# Mutating a nanobody against a pteridine pyrophosphokinase

The target is 2-amino-4-hydroxy-6-hydroxymethyldihydropteridine pyrophosphokinase.

Target sequence: MTLAYVALGSNLEQPQQQVRAALAALGHLDGATLLRHSSLYRTAPVGYADQPDFINAVALLDTELPPLRLLDALLALEQRFGRQRSFRNAPRVLDLDLLYYDGVFLEEPRLILPHPRMRERAFVMVPLAEIAAGATLPGVGDIAALAADLAGSGVARLDDESNPNKQEQA

Starting nanobody, numbered sequentially along the chain: QVQLQESGGGLVQAGGSLRLSCAASGSILSSYFMGWYRQAPGKQRELVAVIFDDYTNYADSVKGRFTISRDNAKNTVYLQMDSLRPEDTAVYYCNADSVRDPDDDYWGQGTQVTVSS

This is the structural model for those sequences.
Amino acid sequence: MTLAYVALGSNLEQPQQQVRAALAALGHLDGATLLRHSSLYRTAPVGYADQPDFINAVALLDTELPPLRLLDALLALEQRFGRQRSFRNAPRVLDLDLLYYDGVFLEEPRLILPHPRMRERAFVMVPLAEIAAGATLPGVGDIAALAADLAGSGVARLDDESNPNKQEQA
Amino acid sequence: QVQLQESGGGLVQAGGSLRLSCAASGSILSSYFMGWYRQAPGKQRELVAVIFDDYTNYADSVKGRFTISRDNAKNTVYLQMDSLRPEDTAVYYCNADSVRDPDDDYWGQGTQVTVSS
Repeated sequence: MTLAYVALGSNLEQPQQQVRAALAALGHLDGATLLRHSSLYRTAPVGYADQPDFINAVALLDTELPPLRLLDALLALEQRFGRQRSFRNAPRVLDLDLLYYDGVFLEEPRLILPHPRMRERAFVMVPLAEIAAGATLPGVGDIAALAADLAGSGVARLDDESNPNKQEQA
Repeated sequence: QVQLQESGGGLVQAGGSLRLSCAASGSILSSYFMGWYRQAPGKQRELVAVIFDDYTNYADSVKGRFTISRDNAKNTVYLQMDSLRPEDTAVYYCNADSVRDPDDDYWGQGTQVTVSS
């Protein structure tokens, strides 16, 4: 069993409902257990004046799946959320990104771990710090410090009474 | 084995309303995408609505007229159909599609909805 962090994002049609449902679905994956997750966060889109805000979160999984199998499960789950809208060229309504897999550095065409751009993304690092503030992740760095450097980047925590981490205890 | 039983179909005038129910054996609503599909004669089965946790989605042809909902205590999913049109005439099927195992999905036997003009 190995720890992995997953980022969730949505900005289409009911994005808060989609992210909450995706978190619930992560708890039902075969070969993985959802240990905890961040609050939902609202992020203003960059460079697209009329784009809706994103809803983002980060989840911590305990998994027996190898990294590429976990990636397959996440991709299949994304498709389940989008398949009912259209069968052709539909934009994805949910994004799930594998960020980090403990003890693994991977550089494959389908997957690079740790995620190569997570350190520069406030919509990843701020939610991640909520559930991993005391961590220094090999290949990524000090999570609290990285998130603090990105503070003020338009990422706002949403209050969610159902979130088990809202007291910043994980 | 999961069993799904639809009810609530029937004959209704255009502009009218019906509520379909899908009762499921066992407590599966939290771990299955629950959906309603329909099939008109000579047509392929098409998605009408889907629900999982807080997520709902609808076919464009029914948005604003149909509402999917669930009652976890009764292990039942509903389809409220308002402002019905003759083109909504079809057999409506309940579907349960497992998050855990993509080969683990189930269909009900269907209930006929007929909308007269």

All structures and outcomes here are computed, and none has been confirmed by experiment.

## 1. V50Q

Due to V50Q, the predicted interaction is reinforced. In the binder's CDR2, V50 makes no lasting contact, whereas glutamine hydrogen-bonds to the backbone of target R80. Its longer, polar side chain probably explains the gain. Binder Y55 also shifts its hydrogen bond from the backbone of target F81 to that of G82. This candidate becomes the current lead.

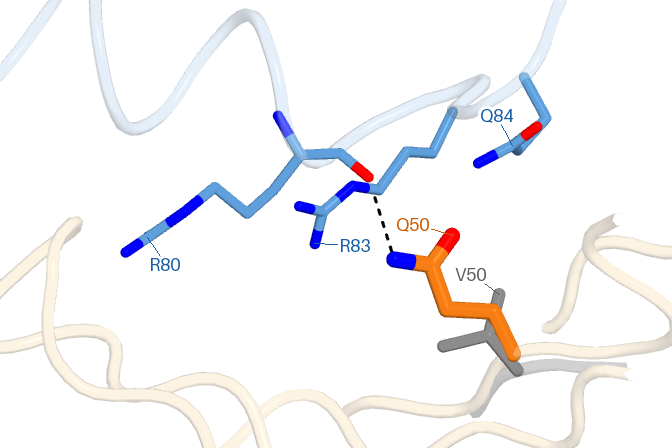
V50Q near target R80, R83 and Q84, with the old side chain gray, the new one orange and target residues blue. The close-ups each come from a single predicted structure, whose polar contacts are dashed; the discussion ignores those that don't recur across predictions.

## 2. N57K + D97N + V99L + R100D

Carrying N57K + D97N + V99L + R100D, the modelled complex appears far less stable than the current lead. In CDR3, D97N trades salt bridges with target R80 and R83 for a hydrogen bond to R80. R100D gives up a salt bridge with target D30 and places like charges together. These lost charge pairs plausibly outweigh binder L99's added packing on target L77, though no mutation is isolated.

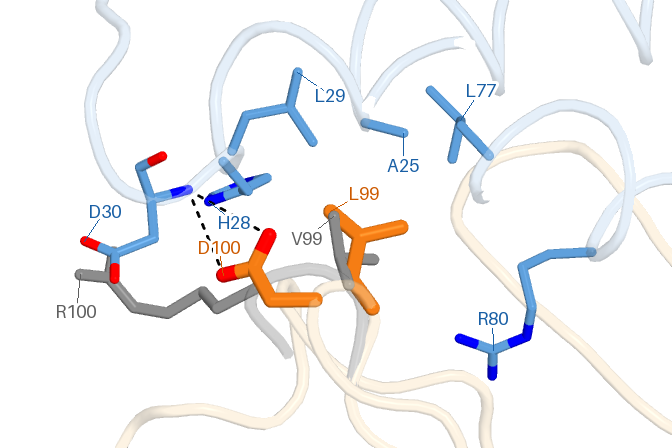
V99L and R100D with target A25, H28, D30, L77 and R80.

## 3. S98Q

For this binder, S98Q is predicted to hinder binding. Either residue at this CDR3 position hydrogen-bonds through its backbone to target R80, and binder V99 gains a similar bond. The contacts do not explain the decline.

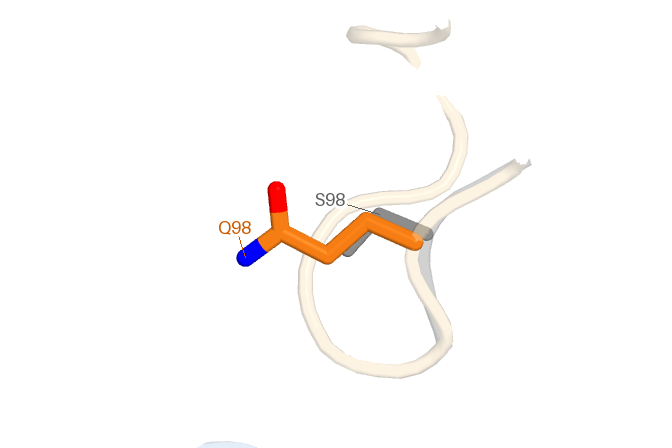
S98Q, with no target residue close enough to draw.

## 4. D97E + V99T + R100D + P102L

The complex bearing D97E + V99T + R100D + P102L is predicted to be much looser than with the current lead. No reliable pose emerges, so the new contacts are unknown. Possible causes include a polar threonine where binder V99 packs on target A25 and H28, and another charge reversal opposite target D30.

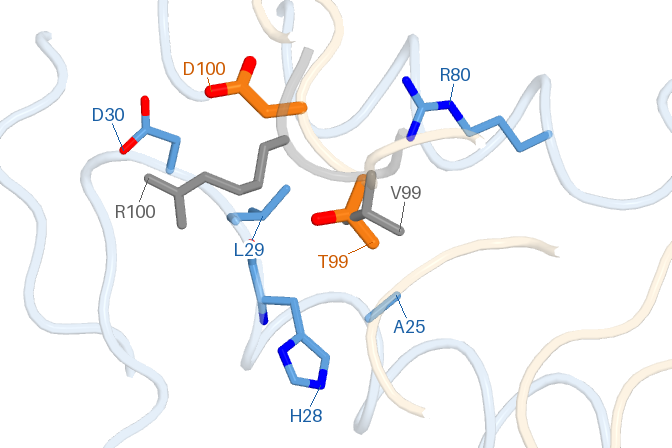
V99T and R100D with target A25, H28, D30 and R80.

## 5. F52Y + D54V + D101R

Due to F52Y + D54V + D101R, the predicted interaction is essentially undisturbed. In CDR2, tyrosine covers target A21, A24 and A25 just as phenylalanine does; these small helical residues leave room for a flat ring. Binder V54 gains packing on target Q17, while binder S31 loses it on H28. The current lead stays.

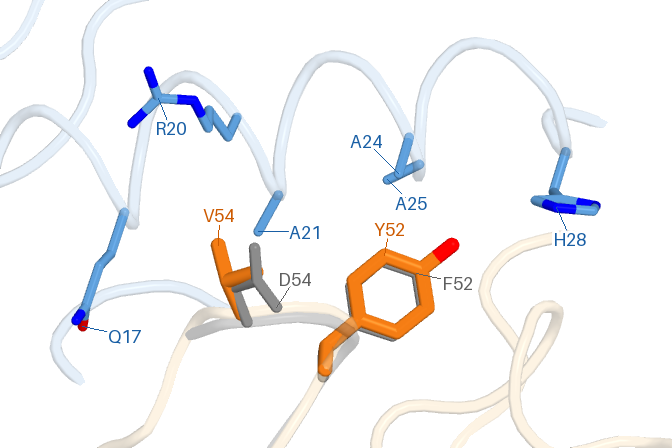
F52Y and D54V with target Q17, R20, A21, A24 and A25.

## 6. S30D + F52Y + R100K

Carrying S30D + F52Y + R100K, the modelled complex appears about as stable as the current lead, which is retained. In CDR1, S30D replaces a backbone hydrogen bond to target H28 with packing. Binder K100 still rests against target D30 but lacks the salt bridge, suggesting that this charge pair is dispensable here.

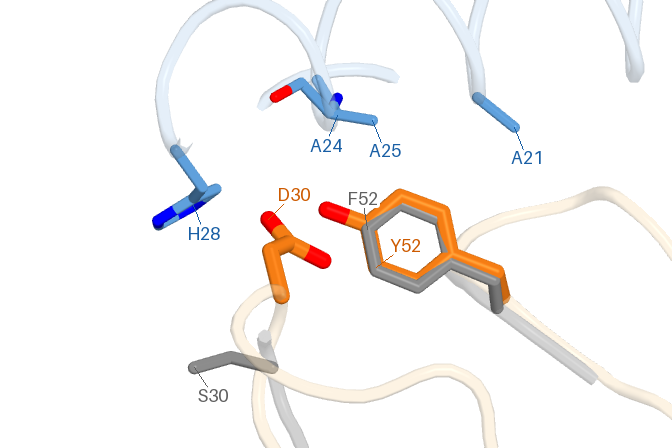
F52Y and S30D with target A21, A24, A25 and H28.

## 7. S31T + D53F + D54Y + S98Q

For this binder, S31T + D53F + D54Y + S98Q is predicted to hinder binding severely. The binder cannot be placed with confidence. Its D53 normally lies against target A21 and A24, so adjacent new rings may crowd that helix. The set also includes S98Q, already unfavorable alone.

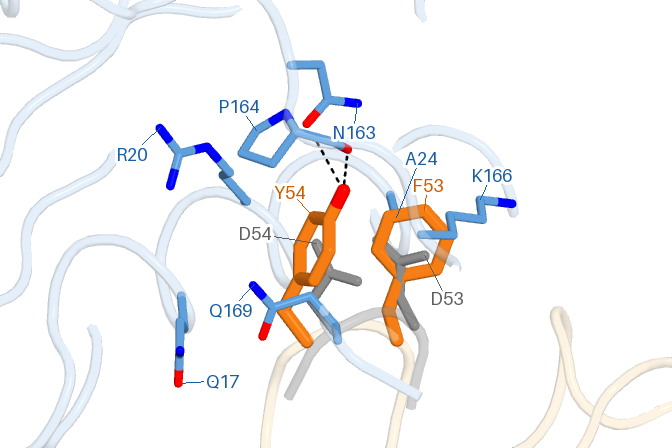
D54Y and D53F with target Q17, R20 and A24.

## 8. Q50H + F52Y + P102V

The complex bearing Q50H + F52Y + P102V is predicted to be looser than with the current lead. Binder H50 only grazes target R80, losing glutamine's hydrogen bond to that backbone, while binder V102 gains packing on R80. Since binder Y52 keeps its usual contacts, the missing bond is the likeliest cause.

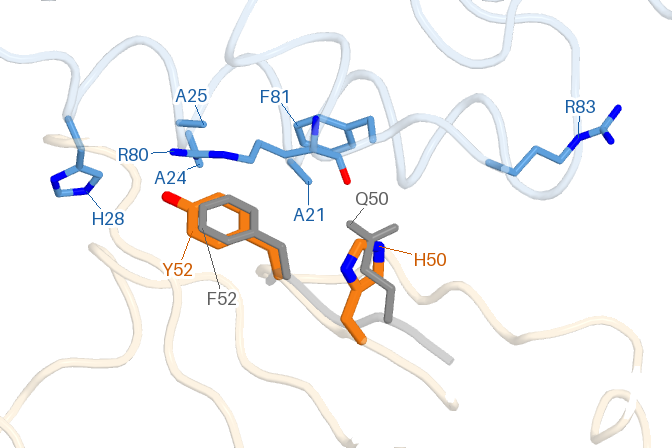
F52Y and Q50H with target A21, A24, A25, R80 and F81.

## 9. D54V + T56R + Y58L + D101R

Due to D54V + T56R + Y58L + D101R, the predicted interaction is reinforced. Binder V54 packs on target Q17 and R20, which aspartate only brushes, and the backbone of binder R56 hydrogen-bonds to target Q14. Binder L58 and R101 make little or no contact. D54V and D101R also appear in the neutral candidate 5, so the other mutations or the combination may matter. All four enter the current lead.

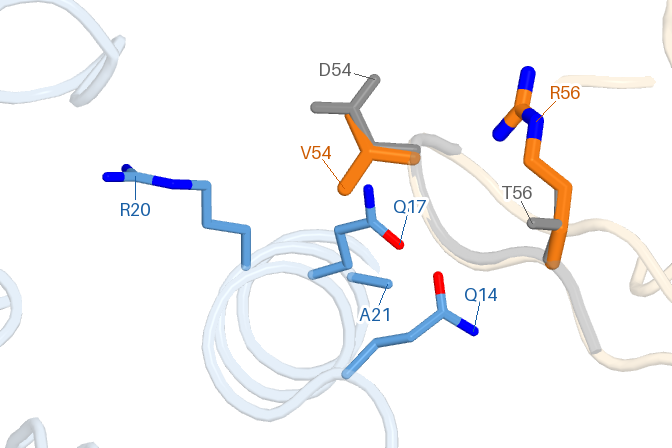
D54V and T56R with target Q14, Q17, R20 and A21.

## 10. Y55S + D97I + R101N

Carrying Y55S + D97I + R101N, the modelled complex appears less stable than the current lead. Binder Y55 packs on target Q18 and F81 and hydrogen-bonds to the G82 backbone. Serine bonds to Q18 and still touches F81, but loses the link to G82. Binder I97 packs on target R80 yet cannot form aspartate's salt bridges with R80 and R83. Either loss could be responsible.

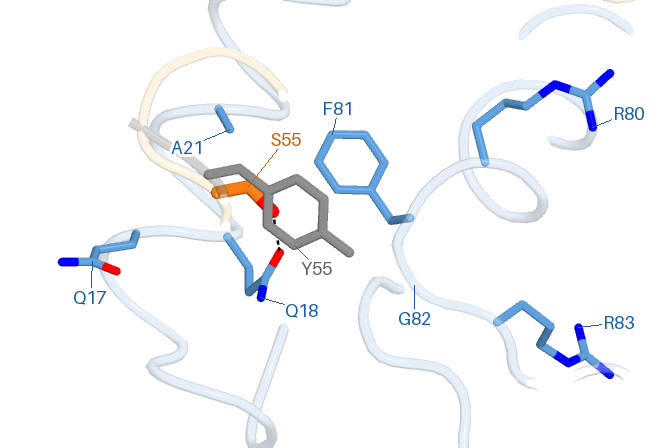
Y55S with target Q18, F81 and G82.

## 11. S31T + F52Y + D105E

For this binder, S31T + F52Y + D105E is predicted to help binding. Binder T31 and Y52 retain their predecessors' packing on target H28 and the alanines, and E105 just reaches target R83. Binder R100 gains a backbone-to-backbone hydrogen bond with target D30, while binder S30 loses its bond to H28. These modest shifts leave the cause unclear. All three mutations join the current lead.

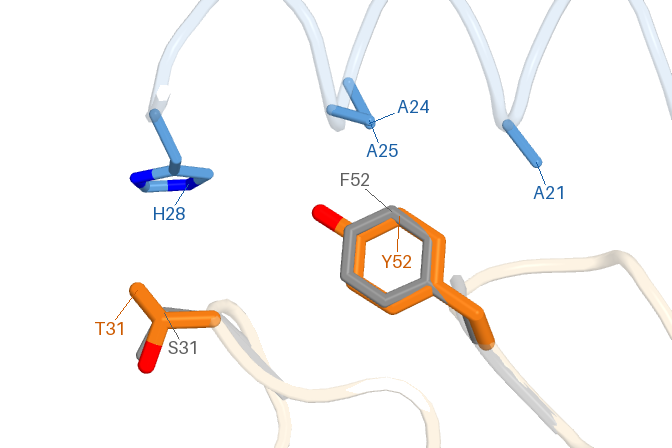
F52Y and S31T with target A21, A24, A25 and H28.

## 12. Q50Y

The complex bearing Q50Y is predicted to be looser than with the current lead. Tyrosine hydrogen-bonds to the backbone of target R80, G82 and R83 and packs on R83, but binder N57 loses its bond to the R83 backbone. The bulky ring may disturb its neighbors. More contacts at one position need not improve the whole interface.

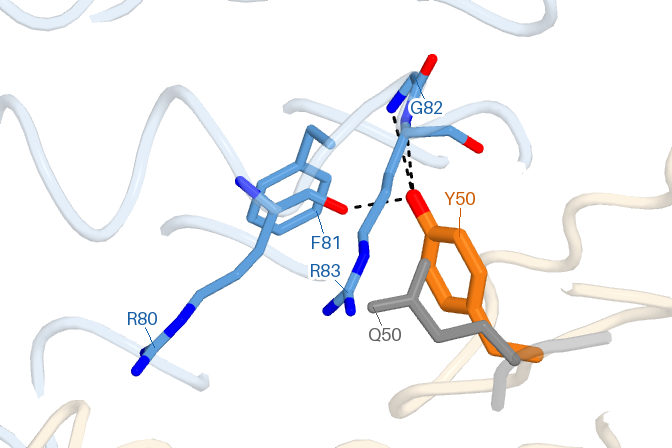
Q50Y with target R80, F81, G82 and R83.

## 13. V54N + Y55L + R100E

Due to V54N + Y55L + R100E, the predicted interaction is badly undermined. Binder N54 loses the packing on target Q17, and E100 loses the backbone bond with target D30. Binder L55 packs on target Q17, Q18, A21 and F81 but has no hydroxyl for G82. Binder Q50 and N57 also release the target backbone, so the cost is probably shared.

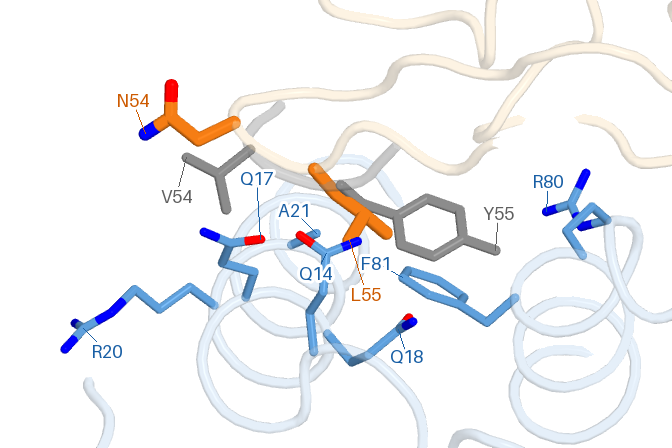
Y55L and V54N with target Q17, Q18, A21 and F81.

## 14. Y55I

Carrying Y55I, the modelled complex appears far less stable than the current lead. Like leucine, isoleucine packs on target Q17, Q18, A21 and F81 without bonding to G82, and binder N57 again loses its bond to target R83. This single mutation suggests that hydrophobic packing cannot replace tyrosine's combination of ring and hydroxyl.

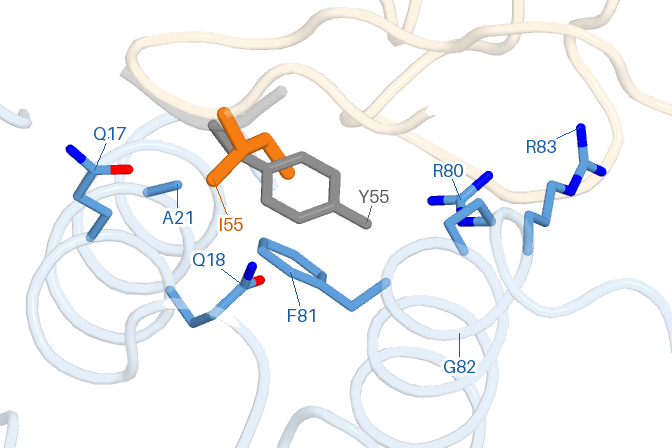
Y55I with target Q17, Q18, A21, F81 and G82.

## 15. S30D + N57R + L58Y + D103G

For this binder, S30D + N57R + L58Y + D103G is predicted to hinder binding greatly. Binder R57 keeps asparagine's bond to the target R83 backbone and adds packing there, bringing positive charges together. Binder Q50 and Y55 lose their bonds to the target backbone, and framework L47 loses its packing on R83. The other mutated positions make little or no contact, so disruption by the arginine is plausible but unproven.

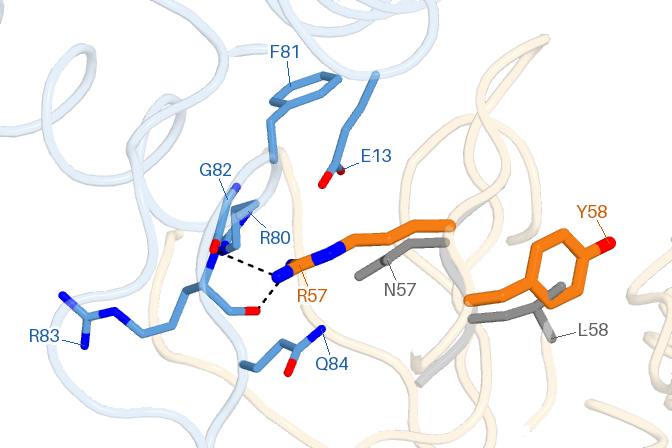
N57R and L58Y with target E13, G82, R83 and Q84.

## 16. T31I + F33Y + Y52F + V54G

The complex bearing T31I + F33Y + Y52F + V54G is predicted to be much looser than with the current lead. Its pose is too uncertain to show contacts. In CDR1, F33 normally packs on target L77, R80 and F81, where an added hydroxyl may fit poorly. Glycine also removes the side chain that rests on target Q17.

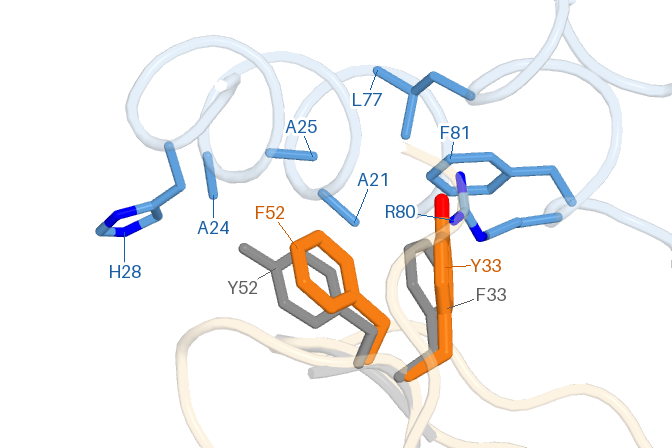
F33Y and Y52F laid onto the earlier design's pose, with target A21, A24, A25, L77, R80 and F81.

## 17. Y52N

Due to Y52N, the predicted interaction is severely undermined. This mutation alone leaves no dependable pose. Phenylalanine and tyrosine both cover target A21, A24 and A25, whose methyl groups offer asparagine no hydrogen-bonding partner. The patch apparently needs a broad, largely nonpolar face.

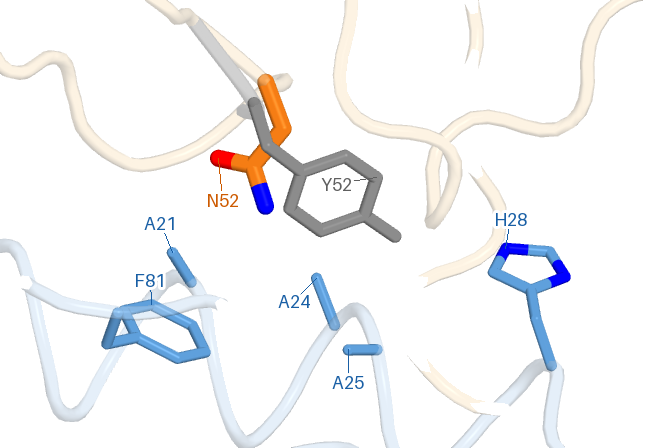
Y52N laid onto the earlier design's pose, with target A21, A24 and A25.

## 18. F33H + D53E + Y55K

Carrying F33H + D53E + Y55K, the modelled complex appears far less stable than the current lead. No convincing placement is found. Both binder rings that pack on target F81 give way to more polar side chains, a likely cost, although the longer E53 beside target A21 and A24 may contribute.

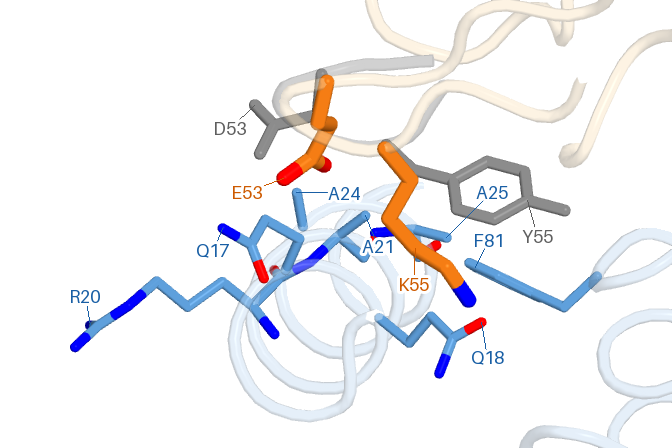
Y55K and D53E laid onto the earlier design's pose, with target Q18, A21, A24 and F81.

## What the predictions favor

Candidate 11 is the best design, with a confidently modelled interface and far better predicted binding than the start. It carries S31T + V50Q + F52Y + D54V + T56R + Y58L + D101R + D105E.

Final sequence: QVQLQESGGGLVQAGGSLRLSCAASGSILSTYFMGWYRQAPGKQRELVAQIYDVYRNLADSVKGRFTISRDNAKNTVYLQMDSLRPEDTAVYYCNADSVRRPDDEYWGQGTQVTVSS

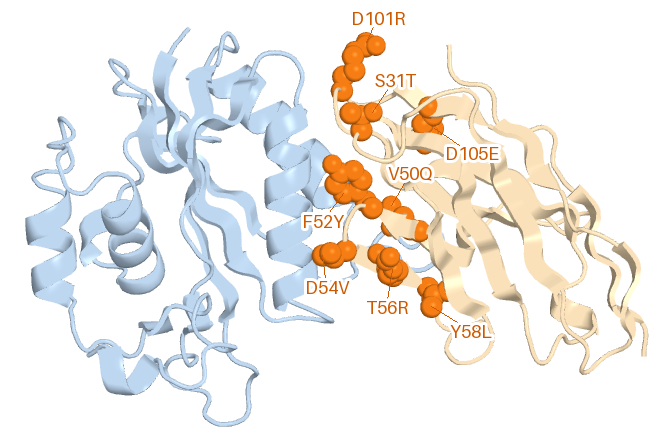
The final complex, with the target pale blue, the binder pale orange and side chains that differ from the start as orange spheres.

Against the target's helices, the predictions favor an aromatic ring at binder position 52, covering A21, A24 and A25. Binder F33 packs on target L77, R80 and F81, while binder T31 and V99 meet H28 and V54 meets Q17, though these choices are not tested singly.

Along target R80 to R83, they favor polar groups that reach the backbone: binder Q50 to R80, Y55 to G82 and, less certainly, N57 to R83. Binder D97 supplies a negative charge for target R80 and R83, and serine is preferred to glutamine at binder position 98.

The clearest things to avoid in the binder are a small polar residue at 52, an aliphatic one at 55 and a bulky ring at 50. Evidence from combined mutations also argues against replacing D97, placing a long positive side chain at 57, or putting an acid at 100 opposite target D30.